# Mutating a nanobody against a Capnocytophaga GLPGLI family protein

The target is a GLPGLI family protein from Capnocytophaga.

Target sequence: MNRNLLSLLFFIISLSAFSQNYQVIYKTEVNINNLKNIKDPIIKNNVESKLKAKRSHRFQLLVAGDKAVYSFYEQMLPEGIQLPKVERFYYKGNQVIAEREGVFVKYDLNHHQWTITDDSVTINGYVCYRAFTKRPHLIEALGDEEQEMEAWFCPDFPVKYGPEDFFGLPGLVLVARTKGATSSLVVEKIIPLKSAPQLKFPKIDKTFTPEEYKVFVNKEVNEFLEKLK

Starting nanobody, numbered sequentially rather than by an antibody scheme: EVQLVESGGGLVQPGGSLRLSCAASGFTFSDYDMSWVRQAPGKGLEWIGRIEPDGTTKYNPSLESLVTISRDNSKNTLYLQMNSLRAEDTATYYCARRDPDDPRGRIDGIYWGQGTTVTVSS

Predicted starting complex, target first:
Amino acid sequence: MNRNLLSLLFFIISLSAFSQNYQVIYKTEVNINNLKNIKDPIIKNNVESKLKAKRSHRFQLLVAGDKAVYSFYEQMLPEGIQLPKVERFYYKGNQVIAEREGVFVKYDLNHHQWTITDDSVTINGYVCYRAFTKRPHLIEALGDEEQEMEAWFCPDFPVKYGPEDFFGLPGLVLVARTKGATSSLVVEKIIPLKSAPQLKFPKIDKTFTPEEYKVFVNKEVNEFLEKLK
Amino acid sequence: EVQLVESGGGLVQPGGSLRLSCAASGFTFSDYDMSWVRQAPGKGLEWIGRIEPDGTTKYNPSLESLVTISRDNSKNTLYLQMNSLRAEDTATYYCARRDPDDPRGRIDGIYWGQGTTVTVSS
């Protein structure tokens, strides 16, 4: 039996196991270890309050076959917790559009140059594989090097979707993490749907390329700092 | 909550030296990378350098021989030492901290100080 055929057979089995319509709920998983070193009780309380709010945040990816929408899941926000500033992602065909603070940025689904590894883990009963990539920071003025993105994706869901900017892998992203971040996005549950969910796509008249968006952001930083003078 | 306050700017003669300070509050200073950035009049932002929690530094190669970044984690203070100052070093100097949970570096994911102005003139 051909080794490449075994890899293809694994991929085919993954397709046959899942509905074309489902809801994915992601939660924020927070690393609390840094809190132990905070000695000032006012600073500690403020940090703990922010982390508690992050732990209450939920995000959803609504999948309707070859289309999907990623957004904040307001229905699970506890009373009294402020709605966070979040981005939305709209998947259609071989493209994803990110809604970033009032503007739209269009990406090819293959935008990221993912490196897929042999590392595996079972998450919520699904075998997942580790992948990573690097992306440039948007703000050039900070002299930032590329930032490493890490994902664990499940080929049993044969889509290129994930939370936030974690898209383009050959399977649904269940865990997403950026190096140095205090939190991760982790799947909480995957709910099969009987029929295609209604996806809310906004009217999109104009989109930025990723390069145009970088120029736009750096211009806004310059303007913000000029106002401080 | 998070506050960064630069100080130590002012008028200095060419060839002079100046030490800038950045007082940090509202967060665990010792856990974060900190950066110095400057903006000369009519120009864009220019990165000066970054210092990690353990004191490891990285500099803009064009400024490396002129600047030294240090930190005192017990005082929550970041420092920029500048030597052999020239007229082109006239700028507003900012300290900055990136939000580690906004790795894209958008403006609301970076905490900036108000800046301190350095004027190099005879």

All structures and binding changes here are computed predictions, not laboratory measurements.

## 1. D101W

Checked in silico, D101W looks like a large downgrade. In the binder's CDR3, Asp101 forms a salt bridge with target Lys54 and hydrogen bonds with target Thr182 and Ser183, including their backbones. Bulky, uncharged tryptophan probably cannot replace that network, though the variant has no reliable pose to inspect. Asp101 stays.

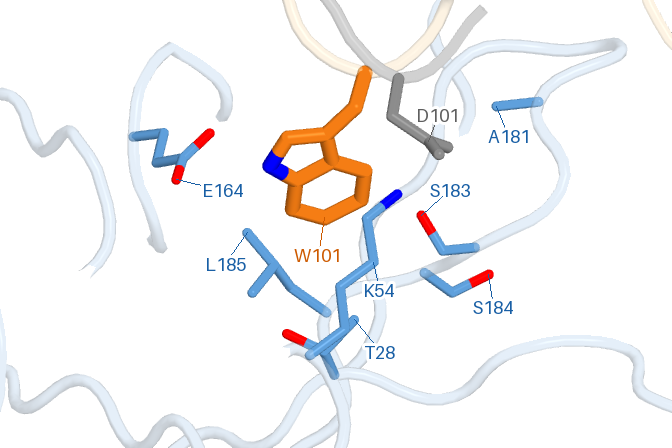
D101W, with the old side chain gray, the new one orange, and target residues including Lys54, Ala181 and Ser183 blue. The close-ups each come from a single predicted structure, whose polar contacts are dashed; a bond that most other predictions lack is treated as absent in the text.

## 2. R106N

For mutant R106N, predicted binding is preserved. Arg106 in CDR3 forms salt bridges with target Glu87 and Glu101, whereas asparagine only grazes target Leu138 and Tyr213. Those bridges may be worth little, or new packing by binder Arg50 and Asp108 may compensate. The parent sequence is unchanged.

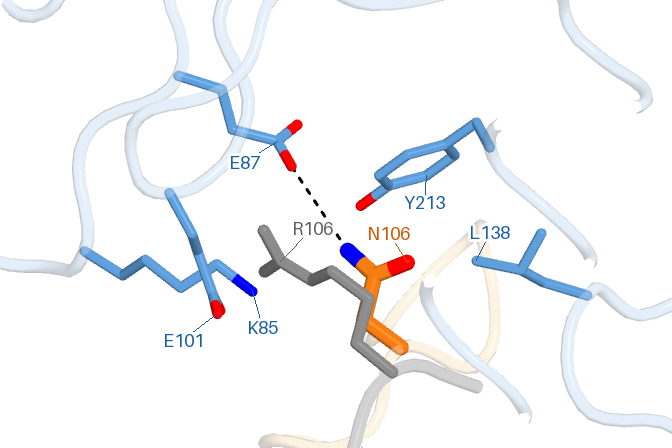
R106N with target Lys85, Glu87, Glu101, Leu138 and Tyr213.

## 3. D101Y

The computed verdict on D101Y is a severely impaired binder. Again, the complex cannot be placed with confidence. Two aromatic replacements now suggest that the site formed by target Lys54, Thr182 and Ser183 prefers a compact polar partner. The mutation is dropped.

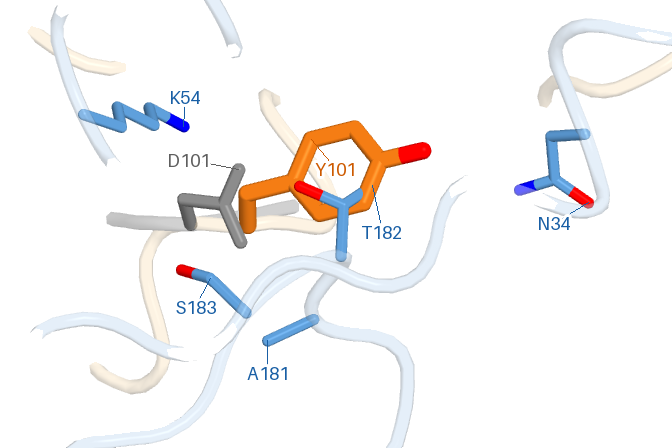
D101Y laid onto the earlier design's pose, with target residues including Lys54, Thr182 and Ser183.

## 4. P103H

In silico, P103H looks like an upgrade. Pro103 in CDR3 rests against target Thr178. Histidine keeps that contact and adds a hydrogen bond to it, while the backbone hydrogen bond moves from target His137 to Arg135. A polar side chain, a freer backbone or both may explain the gain. This design becomes the parent sequence.

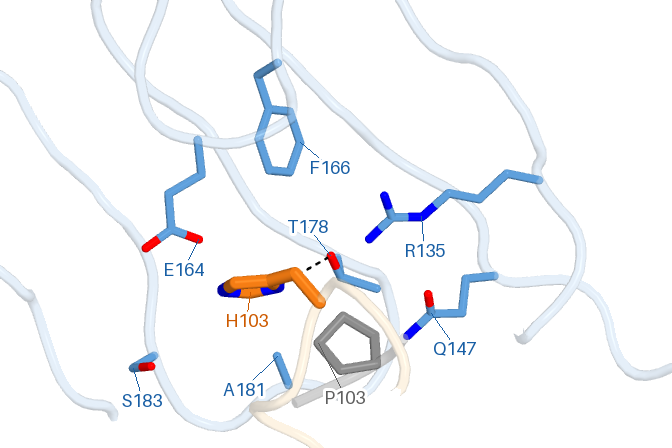
P103H with target residues including Arg135, Glu164 and Thr178.

## 5. D108S

Mutant D108S leaves modelled binding about the same. Asp108 in CDR3 pairs with target Lys85 but sits near the negative charge of target Glu101. Serine gives up the salt bridge and hydrogen bonds to Glu101, so lost attraction and relieved repulsion plausibly cancel. The parent sequence keeps Asp108.

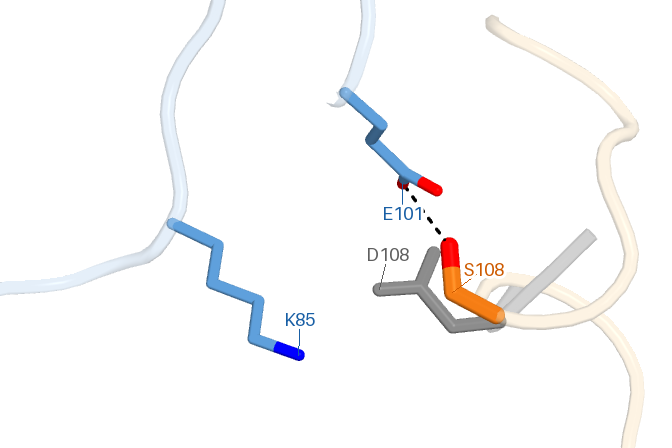
D108S with target Lys85 and Glu101.

## 6. G105P

For G105P, the prediction is an impaired binder. Gly105 in CDR3 only brushes target Ile139 and Val217, while proline lies against target Leu138. Despite that contact, the rigid ring may deny the loop a shape that glycine allows. Gly105 stays.

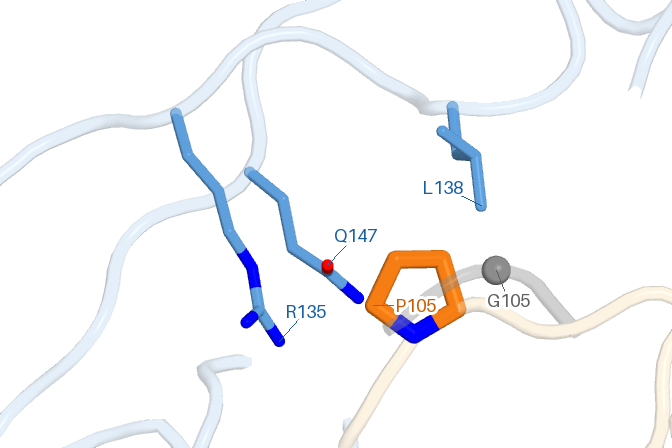
G105P with target Arg135, Leu138 and Gln147.

## 7. R104P

Checked computationally, R104P looks like an upgrade. Arg104 in CDR3 forms salt bridges with target Glu87 and Glu164 but lies near the positive target Arg100. Proline instead nestles against target Arg135, His137 and Leu138, and binder His103 moves from target Thr178 to Glu87. Relieved repulsion and a reseated loop may outweigh the lost bridges. R104P joins P103H in the parent sequence.

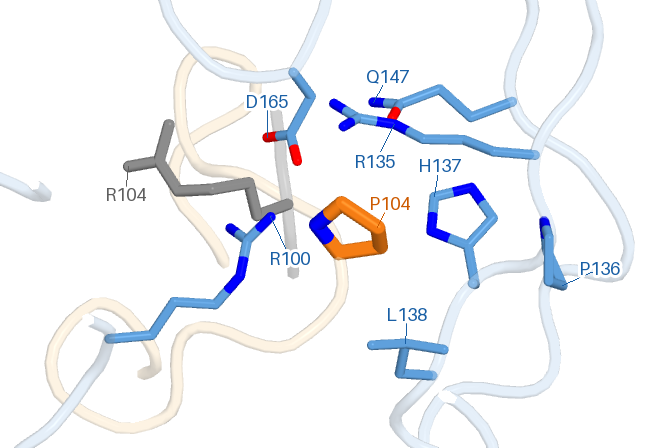
R104P with target residues including Arg100, Arg135, His137 and Leu138.

## 8. D101S and P104V

In the double mutant D101S and P104V, predicted binding is preserved. Ser101 still hydrogen bonds to target Ser183 but loses Lys54 and Thr182. Val104 leaves proline's patch and scarcely reaches target Pro84 and Lys85.

The pose shifts, bringing binder Thr28 against target Ile32 and Leu35, and binder Ser30 to target Asn34. These CDR1 contacts may offset the losses, but neither mutation can be judged separately. Neither is kept.

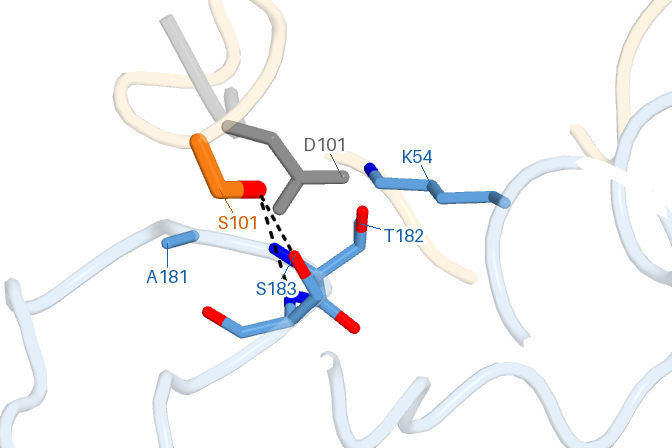
D101S with target Lys54, Ala181, Thr182 and Ser183.

## 9. R98F and G105L

For R98F with G105L, the computed verdict is a severely impaired binder. In CDR3, Phe98 trades arginine's hydrogen bond to target His137 for packing against His137 and Leu142. Leu105 meets target Arg100 and Leu138, while binder Trp47 loses its hydrogen bond to the target's Leu142 backbone. G105P makes position 105 a suspect, but either mutation could be responsible. Both are dropped.

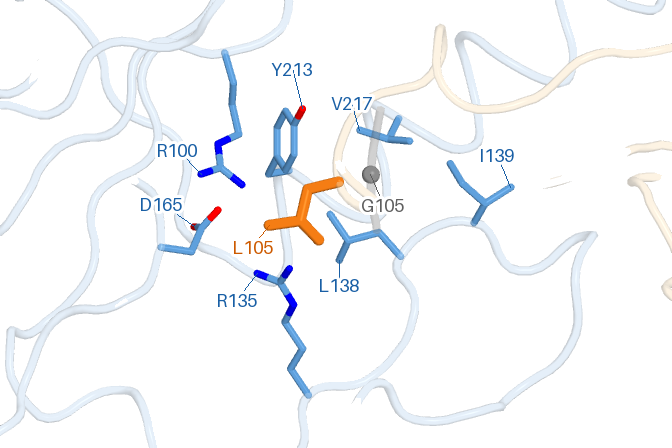
G105L with target residues including Arg100, Leu138 and Tyr213.

## 10. H103E

In silico, H103E looks like a wash. His103 now hydrogen bonds to target Glu87 and Arg100. Glutamate forms a salt bridge with Arg100 but approaches target Glu87 and Glu101, so attraction and repulsion probably balance in this patch of mixed charge. His103 stays.

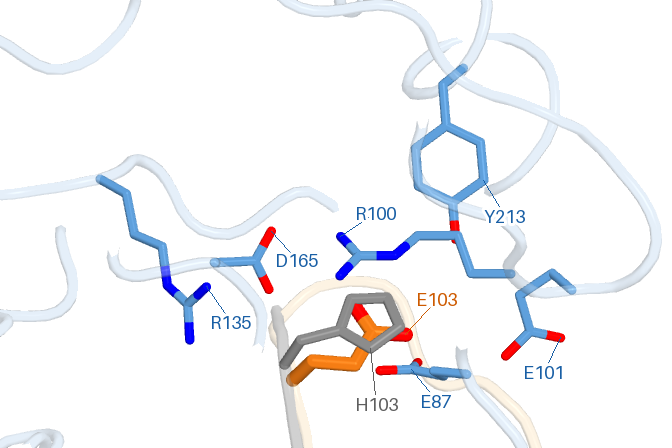
H103E with target residues including Glu87, Arg100 and Glu101.

## 11. P104F

Mutant P104F is expected to bind about as well as the parent sequence. Phenylalanine keeps contact with target His137, swaps Arg135 and Leu138 for Glu145, Glu146 and Gln147, and hydrogen bonds to Gln147 through its backbone. That two such different uncharged residues fare alike suggests the earlier gain owed something to removing arginine. Pro104 stays.

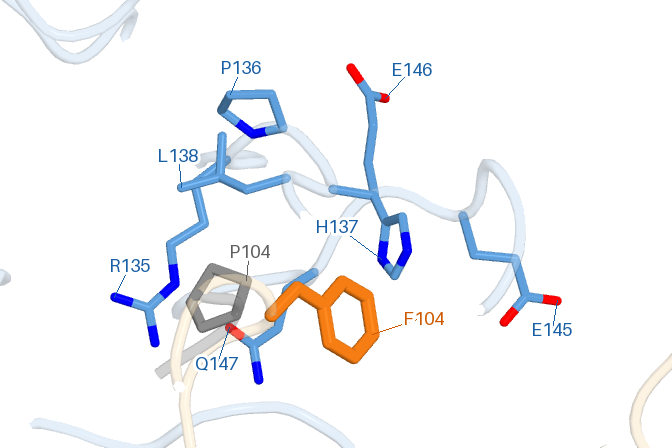
P104F with target residues including His137, Glu145, Glu146 and Gln147.

## 12. D31F and D108S

For D31F with D108S, the prediction is an improved binder. Asp31 in CDR1 has no consistent target contact, whereas phenylalanine reaches target Asn34 and the hydrophobic Ile38. Ser108 exchanges the salt bridge to target Lys85 for side-chain and backbone hydrogen bonds to target Glu101. Binder Gly105 also gains a backbone hydrogen bond to target Tyr213, and binder Arg106 pairs with target Glu87.

D108S alone is neutral in design 5, which points toward Phe31 or the combination, but that comparison uses a different parent sequence. Both mutations are carried forward.

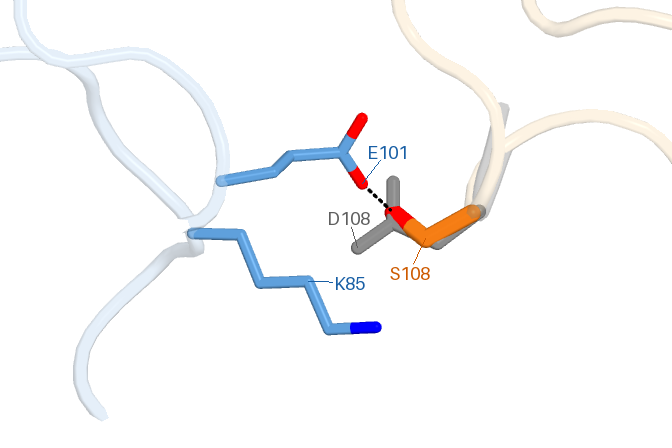
D108S with target Lys85 and Glu101.

## 13. G105E

Checked in silico, G105E looks like a large downgrade. Glutamate gains a salt bridge with target Arg100 and touches target Leu138 and Tyr213. However, it loses glycine's backbone hydrogen bond to Tyr213 and approaches the negative target Asp165. Every design replacing Gly105 fares worse, suggesting that the loop needs glycine's small size or flexibility. The mutation is dropped.

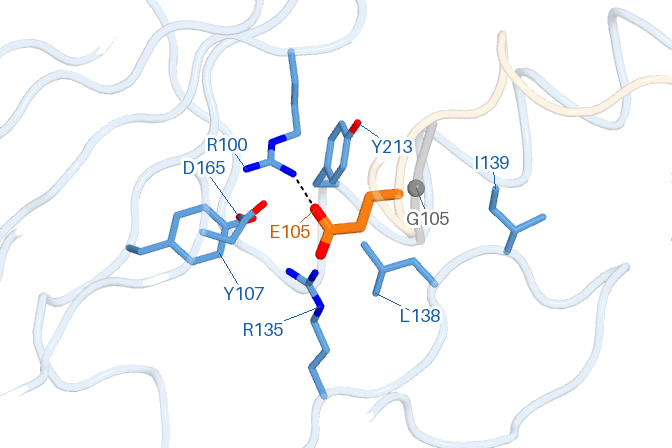
G105E with target residues including Arg100, Leu138, Asp165 and Tyr213.

## 14. F29I

For mutant F29I, predicted binding is enhanced. Neither residue at this CDR1 position makes a lasting target contact, so direct contacts do not explain the result. Elsewhere, binder Pro53, Asp101 and Arg106 gain contacts while binder Thr28, Lys58 and His103 lose some, perhaps because the loops settle differently. F29I is kept.

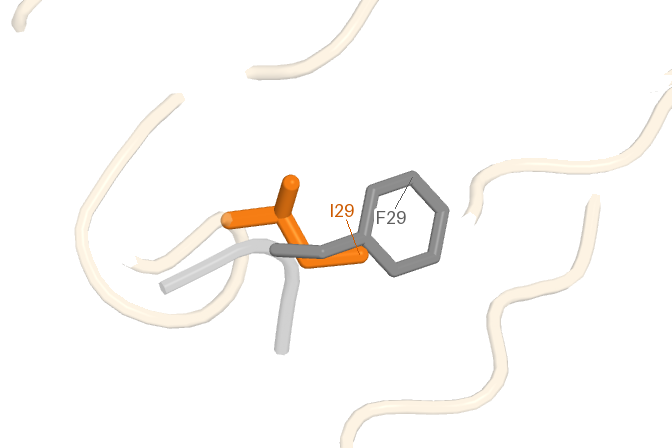
F29I, with no target residue close enough to be drawn.

## What this target wants from a binder

The best design carries F29I, D31F, P103H, R104P and D108S. Its interface is confidently modelled, and it is predicted to bind far better than the start.

Final sequence: EVQLVESGGGLVQPGGSLRLSCAASGFTISFYDMSWVRQAPGKGLEWIGRIEPDGTTKYNPSLESLVTISRDNSKNTLYLQMNSLRAEDTATYYCARRDPDDHPGRISGIYWGQGTTVTVSS

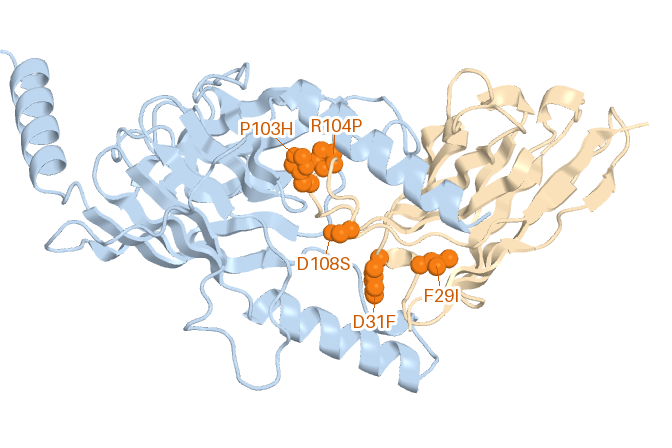
The final complex, with the target pale blue, the binder pale orange and the mutated side chains as orange spheres.

The modelled interface rests on a hydrophobic surface that these mutations leave untested. Binder Val37, Leu45, Trp47, Ile110 and Trp112 together cover target Ala141, Leu142, Phe224 and Leu225, while binder Ile107 lies along the target helix at Val217 and Val221.

In CDR3, the predictions favor a compact polar residue at 101, with aspartate engaging target Lys54, Thr182 and Ser183. They favor histidine or glutamate at 103 facing target Arg100, an uncharged proline or phenylalanine at 104, and glycine at 105. Position 106 tolerates asparagine in the starting design. Serine at 108, bonding to target Glu101, is favored together with phenylalanine at 31, which ends up against target Ile32, Ile38 and Val47. Isoleucine at 29 appears to help indirectly.

The predictions argue against aromatics at 101, arginine at 104 and replacing Gly105. They also caution against chasing salt bridges around target Glu87, Arg100 and Glu101, where a charge that attracts one residue can repel its neighbor.